# Antibody side-chain swaps against a RelE/ParE family toxin

The target is a bacterial RelE/ParE family toxin from a type II toxin-antitoxin system.

Target sequence: MRLTWSALAIADRLAMFDFIEQENPAAAVRIDTKIELGIRQLLQFPESGRTGRVTGTRELVISGTPYIAAYAVLPDRIRVLRILHGAQIWPHAL

Starting antibody Fv, with heavy and light chains each numbered sequentially: VH: QVQLVQSGAEVKKPGASVKVSCKASGYTDTNYLIHWVRQAPGQGLEWMGYILPESGETKYNEKFKGKATMTSDTSASTAYMELSSLRSDDTAVYYCARAEDQHDRRFAYWGQGTTVTVSS VL: DIVMTQSPSTLSASVGDRVTITCKASQSISYHLAWYQQKPGKAPKLLISDASTLQSGVPSRFSGSGSGTEFTLTISSLQPDDFATYFCQQGFVYPLTFGQGTKLEIK

Predicted structure:
């Protein structure tokens, strides 16, 4: 099983890192590391996230962060669709 | 397999510009940052920045802001880096590079390098 | 910016020797350290990621260790193909930065 990232998910993660790094570089790395570790656990436990708000997706709360990964489980891969702050207005489409 | 093939060597005069290309192949199903790394003659490696080709999103090392402009053409699977207002100290080998994973900051794949020589 | 300082700058050694190259970061970079090998006229080749993870196809005589601010690359029994320049690189925060290089020369 492979891990893949949509362009939007990559952009979300880059924007998050840049935003946090401006105030606290160590926190940016810590949060980004927690996102990476949380997402990689989906390779072993693809259904560990809850059923997502958008049909055909799942949502993983990234432990120790305010972020949620929206993802899809496909036959041969996990596809990360978005990395969103839990306080954000959730998009209608991913 | 994954390949990054760069455009050929360039000889330029001070004040000119040069546009280096990096054509990516061997992967089709996901997005990867393309990084640019410079190496002046007999010197170490310097990270210049990255582009996410599908979105055009960029990040530049502050040292190269105003000198380098990174663009992409996703239909051609090609990233570009343009160097403006060339000076003799811009003489270097310029590499494009890609990580193994999309957010990894270590470079598993490198282009062959493009030598840019700036001489009067 | 995180400054990466390598030592030694040049190392002379013979085939069969055990060699160690050190890389120091100006602040903690946790495990976010890579090692590259570069031969003249060639692009760098990734040897080790995450301080100690050997890349596929890299001979087992290469190893890396360390965390925080101090890291080492060790070649347990030097081979003719190993004479090259070696760079460390931190992948912790932007801008990404490299050590100045260590040239490994035949004695």

Every structure and effect described here comes from computational modelling of the interface, not from measurement.

## Heavy S55L

What happens when leucine replaces heavy Ser55 in CDR-H2?

Prediction: The swap strongly stabilizes the complex. Serine has no steady contact with the target, whereas leucine rests against target Ala7 and Leu8, probably covering a nonpolar patch of helix. Elsewhere, heavy Asp29 gains a backbone hydrogen bond to target Arg79, while heavy His103 loses its hydrogen bond to target Arg13. This mutant becomes the baseline.

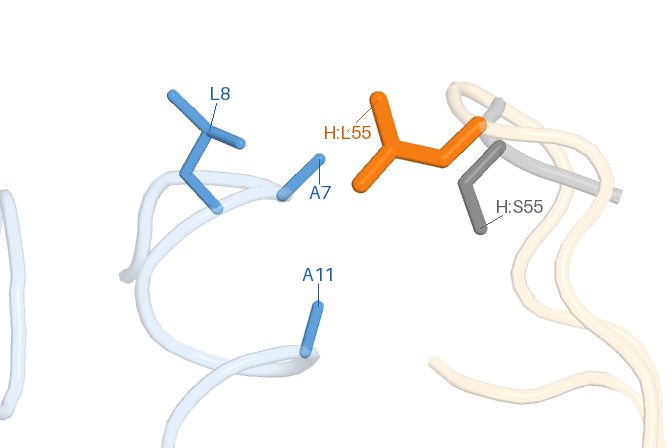
Heavy S55L, with the old side chain in gray, the new one in orange, and target Ala7, Leu8 and Ala11 in blue. The close-ups each come from a single predicted structure, whose polar contacts are dashed; the text goes by what most predictions agree on, which may be fewer bonds.

## Light F92Y

What does adding a hydroxyl to light Phe92 in CDR-L3 do?

Prediction: It stabilizes the complex. Phenylalanine touches target Pro25, Ala26 and Val29, and tyrosine keeps only Val29, so local packing does not explain the gain. Heavy Asp101 no longer sits near the like-charged target Glu36, which may help. Light Tyr92 joins the baseline.

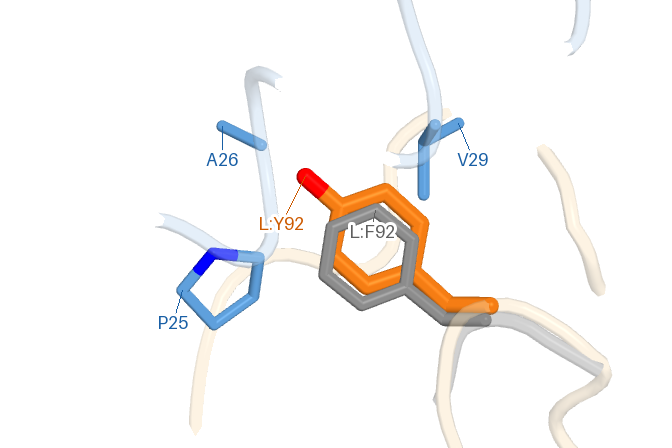
Light F92Y beside target Pro25, Ala26 and Val29.

## Heavy L52W

How does tryptophan fare in place of heavy Leu52 in CDR-H2?

Prediction: The complex is sharply destabilized. Leucine nestles against target Ala7, Ile10 and Ala11, but the tryptophan mutant cannot be placed reliably. Its double ring may be too large for that space. The baseline keeps leucine.

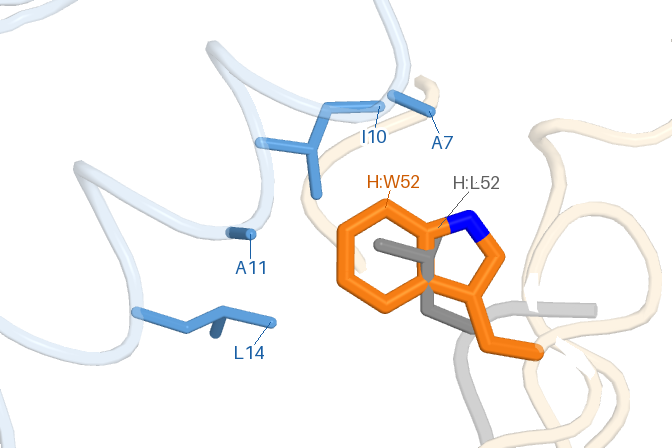
Heavy L52W with target Ala7, Ile10, Ala11 and Leu14.

## Light Y92S

What if light Tyr92 becomes serine, a hydroxyl without a ring?

Prediction: This swap destabilizes the complex. Tyrosine leans on target Val29, while serine only grazes that residue and target Phe17. Since phenylalanine also reaches Val29, the ring seems to supply useful packing. Tyrosine stays.

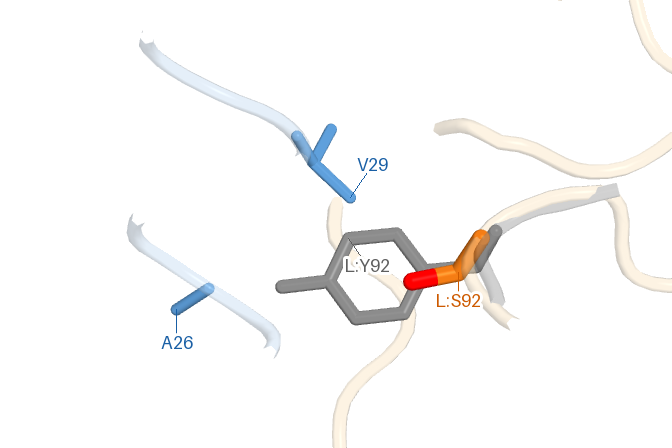
Light Y92S near target Ala26 and Val29.

## Heavy Q102L

What comes of trading heavy Gln102 in CDR-H3 for nonpolar leucine?

Prediction: The trade destabilizes the complex. Both residues contact target Trp5 and Ile10, and leucine adds target Arg13. The contacts do not account for the loss, and the baseline retains glutamine.

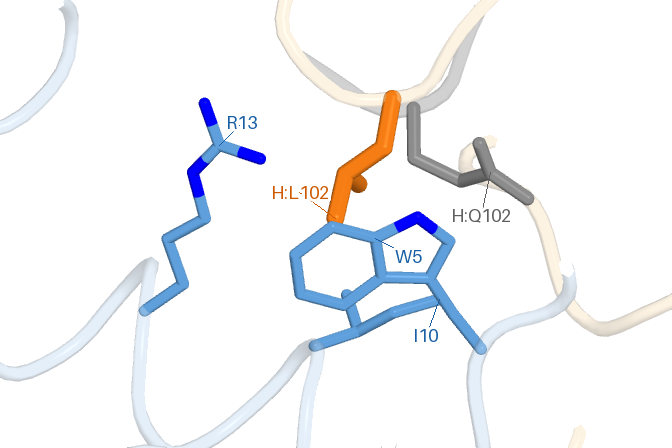
Heavy Q102L among target Trp5, Ile10 and Arg13.

## Light Y94H

How does histidine compare with light Tyr94 in CDR-L3?

Prediction: Stability is about the same. Either ring lies against target Phe17, and a backbone hydrogen bond to target Glu21 persists. Histidine adds packing and another hydrogen bond with Glu21 to no clear benefit, so it is not adopted.

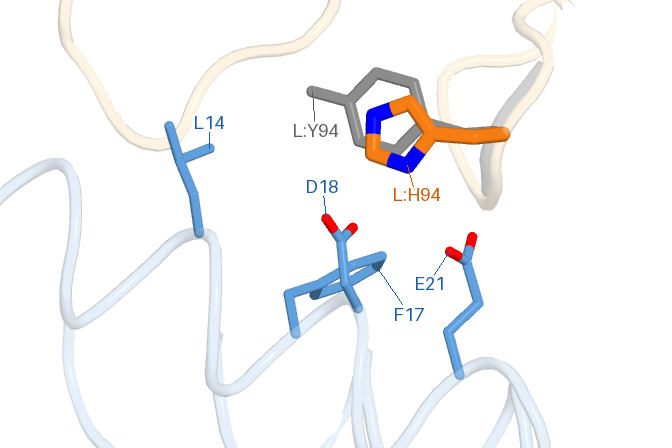
Light Y94H with target Leu14, Phe17, Asp18 and Glu21.

## Heavy E57G

What follows when heavy Glu57 in CDR-H2 loses its side chain?

Prediction: The complex is neither stabilized nor destabilized. Glutamate merely brushes target Ala11 and glycine has no lasting contact, so there is apparently little to lose. The baseline is unchanged.

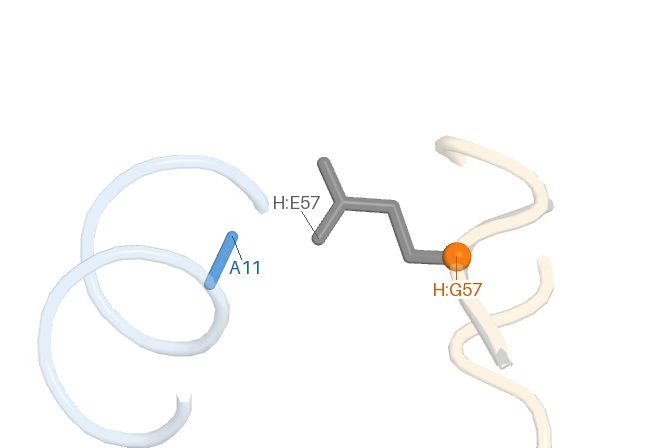
Heavy E57G near target Ala11.

## Heavy D101P

What does proline do in place of heavy Asp101 in CDR-H3?

Prediction: Proline stabilizes the complex. The aspartate forms a salt bridge with target Arg40 in the starting design, but has no steady partner in the current baseline. Proline settles against target Trp5 and Ile10 and makes a backbone hydrogen bond to target Arg13. Heavy Leu33 now reaches Ile10 too, while heavy Gln102 lets go of it.

The nonpolar ring plausibly suits this hydrophobic patch, and its restricted backbone may hold the loop in a useful shape. The swap is carried forward.

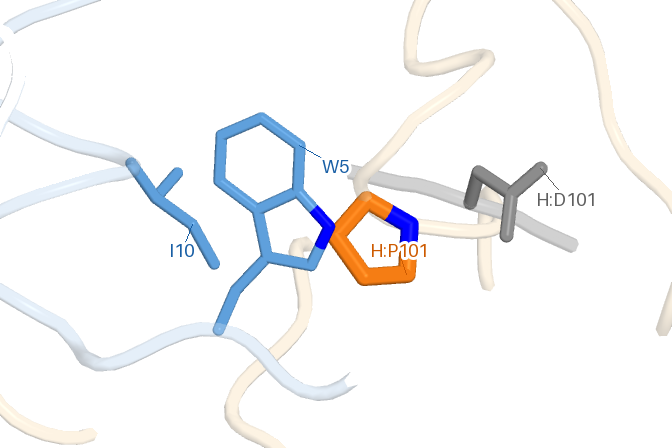
Heavy D101P by target Trp5 and Ile10, with the old binder laid onto the new pose.

## Heavy L101 in place of proline: P101L

How does another nonpolar residue, leucine, compare with heavy Pro101?

Prediction: Leucine destabilizes the complex. It gives up proline's contacts with target Trp5, Ile10 and Arg13, and only skims target Glu36 and Arg40. Neighboring heavy Gln102 also loses its backbone hydrogen bond to Arg13. This suggests that proline's shape matters beyond its nonpolar character, and proline remains in the baseline.

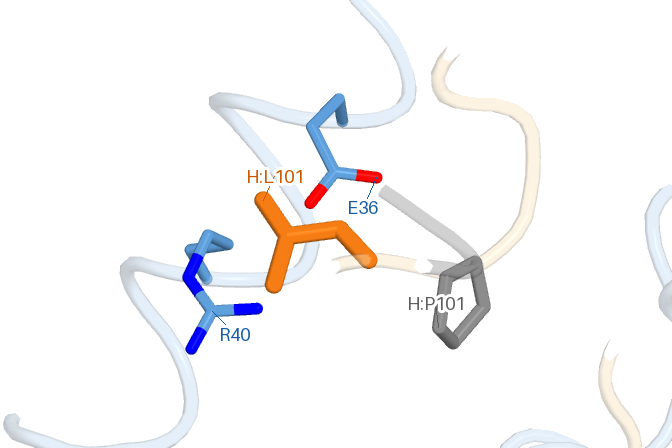
Heavy P101L by target Glu36 and Arg40, with the old binder laid onto the new pose.

## Heavy L52D

What if heavy Leu52 becomes a small, charged aspartate?

Prediction: The swap greatly destabilizes the complex. Leucine contacts target Ile10 and Ala11, while the mutant yields no trustworthy binding arrangement. Burying a charge there is likely to be costly. Together with the tryptophan result, this points to a need for a medium-sized nonpolar side chain, and leucine stays.

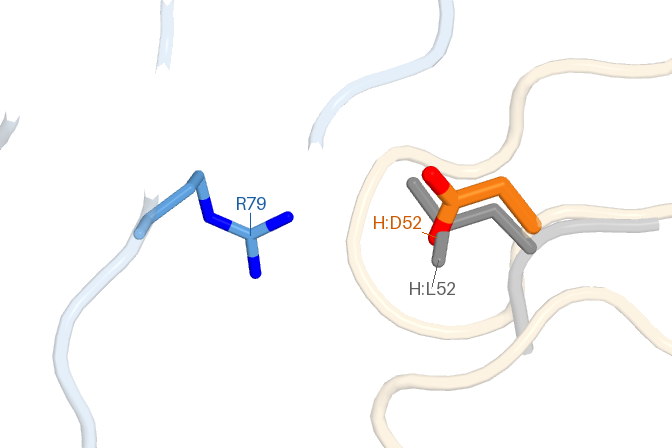
Heavy L52D and target Arg79, with the old binder laid onto the new pose.

## Heavy T30S

Does the methyl group of heavy Thr30 in CDR-H1 matter?

Prediction: Removing it leaves stability essentially unchanged. Serine preserves both the packing against target Thr4 and the hydrogen bond to the backbone of target Trp5, so the methyl looks dispensable. The baseline keeps threonine.

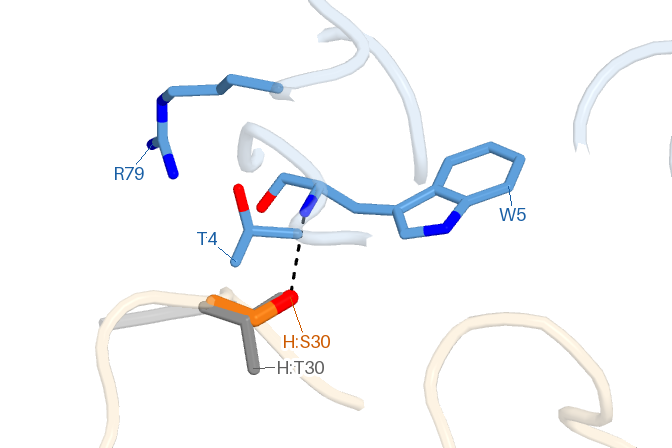
Heavy T30S beside target Thr4, Trp5 and Arg79.

## Heavy E57I

What does a branched, nonpolar isoleucine do in place of heavy Glu57?

Prediction: Stability hardly moves. Isoleucine turns a glancing touch on target Ala11 into closer packing. With glutamate, glycine and isoleucine all faring alike, the position appears permissive. Glutamate is retained.

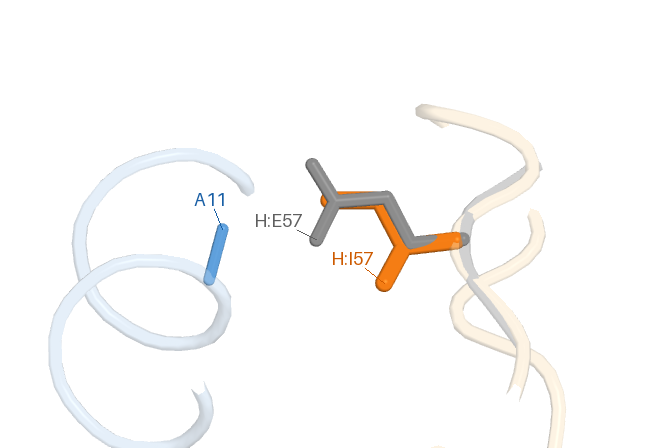
Heavy E57I next to target Ala11.

## Heavy D29Q

How does the complex respond when heavy Asp29 in CDR-H1 becomes neutral glutamine?

Prediction: It is about as stable as before. Aspartate forms salt bridges with target Arg2 and Arg77, plus a backbone hydrogen bond to target Arg79. Glutamine offers just a hydrogen bond to Arg2. The salt bridges may be worth little overall because water competes for the same charges. The swap is set aside.

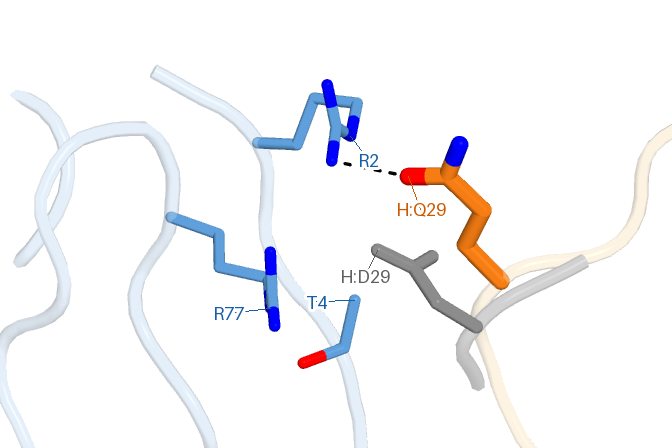
Heavy D29Q with target Arg2, Thr4 and Arg77.

## Heavy Y27F

What is the effect of removing the hydroxyl from heavy Tyr27 in CDR-H1?

Prediction: There is no appreciable change in stability. Tyrosine only just reaches target Arg2, and phenylalanine has no consistent contact. Nearby, heavy Asp29 loses its salt bridge to target Arg77 and heavy Thr30 loses its contacts, while heavy Asn31 gains a hydrogen bond to the backbone of target Trp5. The loop seems to tolerate such reshuffling. Tyrosine stays.

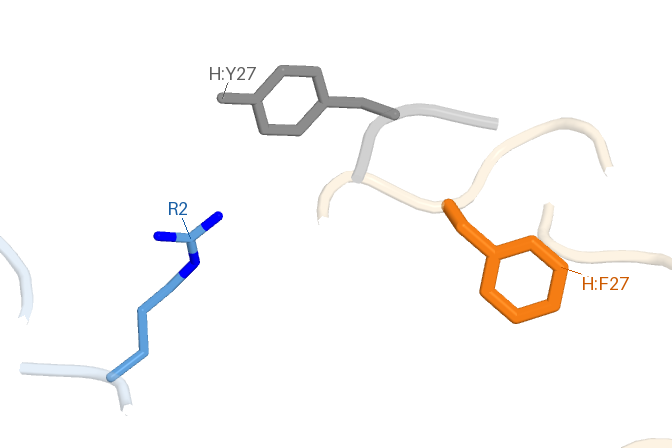
Heavy Y27F near target Arg2.

## Heavy N31D

What happens when heavy Asn31 in CDR-H1 takes on a negative charge?

Prediction: The mutant roughly matches the baseline in stability. Aspartate keeps the backbone pairing with target Trp5 and the contacts with target Ser6 and Ala7. It gains a salt bridge to target Arg79 but loses packing against Trp5, changes that may offset each other. Asparagine is kept.

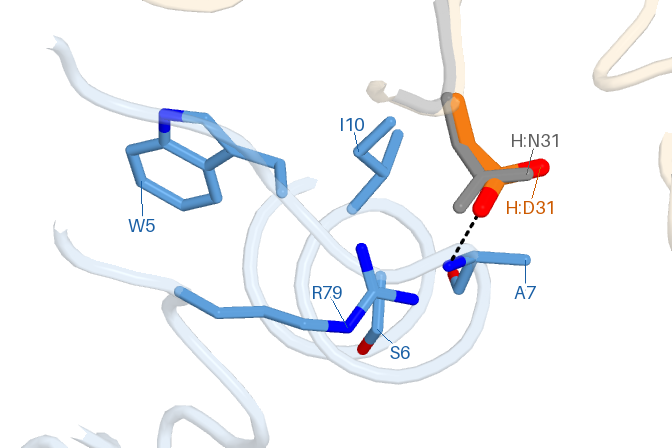
Heavy N31D among target Trp5, Ser6, Ala7, Ile10 and Arg79.

## Light V93I

Does one more carbon on light Val93 in CDR-L3 make a difference?

Prediction: Stability holds level. Isoleucine meets target Glu21 and Pro25 just as valine does and finds no new partner, so the baseline keeps valine.

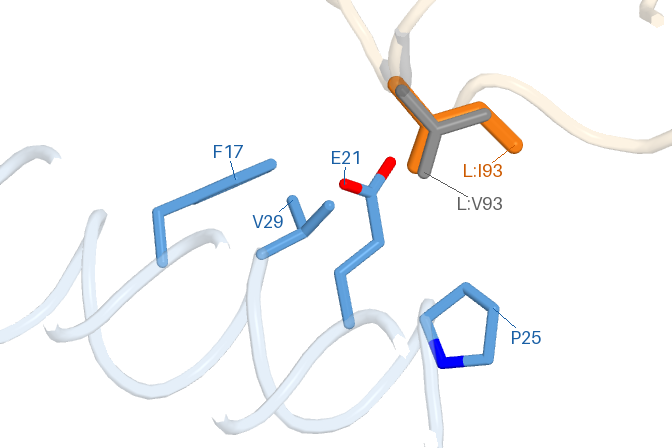
Light V93I with target Phe17, Glu21, Pro25 and Val29.

## Heavy Q102L beside Pro101

How does swapping heavy Gln102 for leucine play out with proline next door?

Prediction: This time stability is about unchanged. Leucine keeps the backbone hydrogen bond to target Arg13, but trades glutamine's contact with target Trp5 for target Leu3, Glu36, Ile39 and Arg40. Elsewhere, light Val93 loses its packing and light Asp50 comes near the like-charged target Glu36. The same swap is predicted to destabilize the complex beside heavy Asp101, so its effect appears to depend on its neighbor. It is not carried forward.

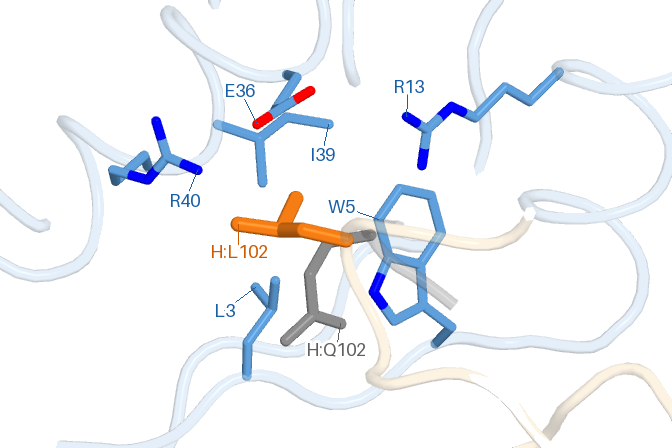
Heavy Q102L with target Leu3, Trp5, Arg13, Glu36, Ile39 and Arg40.

## Heavy S55L + heavy D101P + light F92Y

The highest-ranked design combines these three swaps, which together are predicted to stabilize the complex greatly relative to the start.

Final sequence: VH: QVQLVQSGAEVKKPGASVKVSCKASGYTDTNYLIHWVRQAPGQGLEWMGYILPELGETKYNEKFKGKATMTSDTSASTAYMELSSLRSDDTAVYYCARAEPQHDRRFAYWGQGTTVTVSS VL: DIVMTQSPSTLSASVGDRVTITCKASQSISYHLAWYQQKPGKAPKLLISDASTLQSGVPSRFSGSGSGTEFTLTISSLQPDDFATYFCQQGYVYPLTFGQGTKLEIK

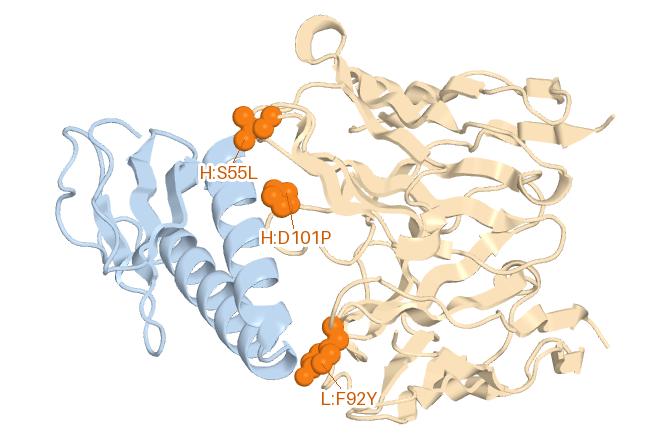
The whole final complex, with the target in pale blue, the binder in pale orange and the side chains that differ from the start as orange spheres.

## What this target wants from a binder

The predictions favor well-fitted nonpolar side chains over target Trp5 and the helix running from Ala7 to Leu14. That means leucine at heavy 55, proline at heavy 101 and leucine at heavy 52, with heavy Leu33 and Tyr50 covering the adjoining surface. On the light chain, they favor an aromatic ring at 92 against target Val29, preferably tyrosine.

Other positions are more forgiving: the swaps tried at heavy 27, 29, 30, 31 and 57 and at light 93 and 94 make little predicted difference, even when salt bridges come or go. Heavy Lys59 and Arg105 form modelled salt bridges with target Asp18 and Asp32, respectively, though no mutant tests their worth.

The predictions argue most strongly against a bulky ring or a negative charge at heavy 52. They also disfavor serine at light 92, leucine in place of heavy Pro101, and leucine at heavy 102 when aspartate precedes it.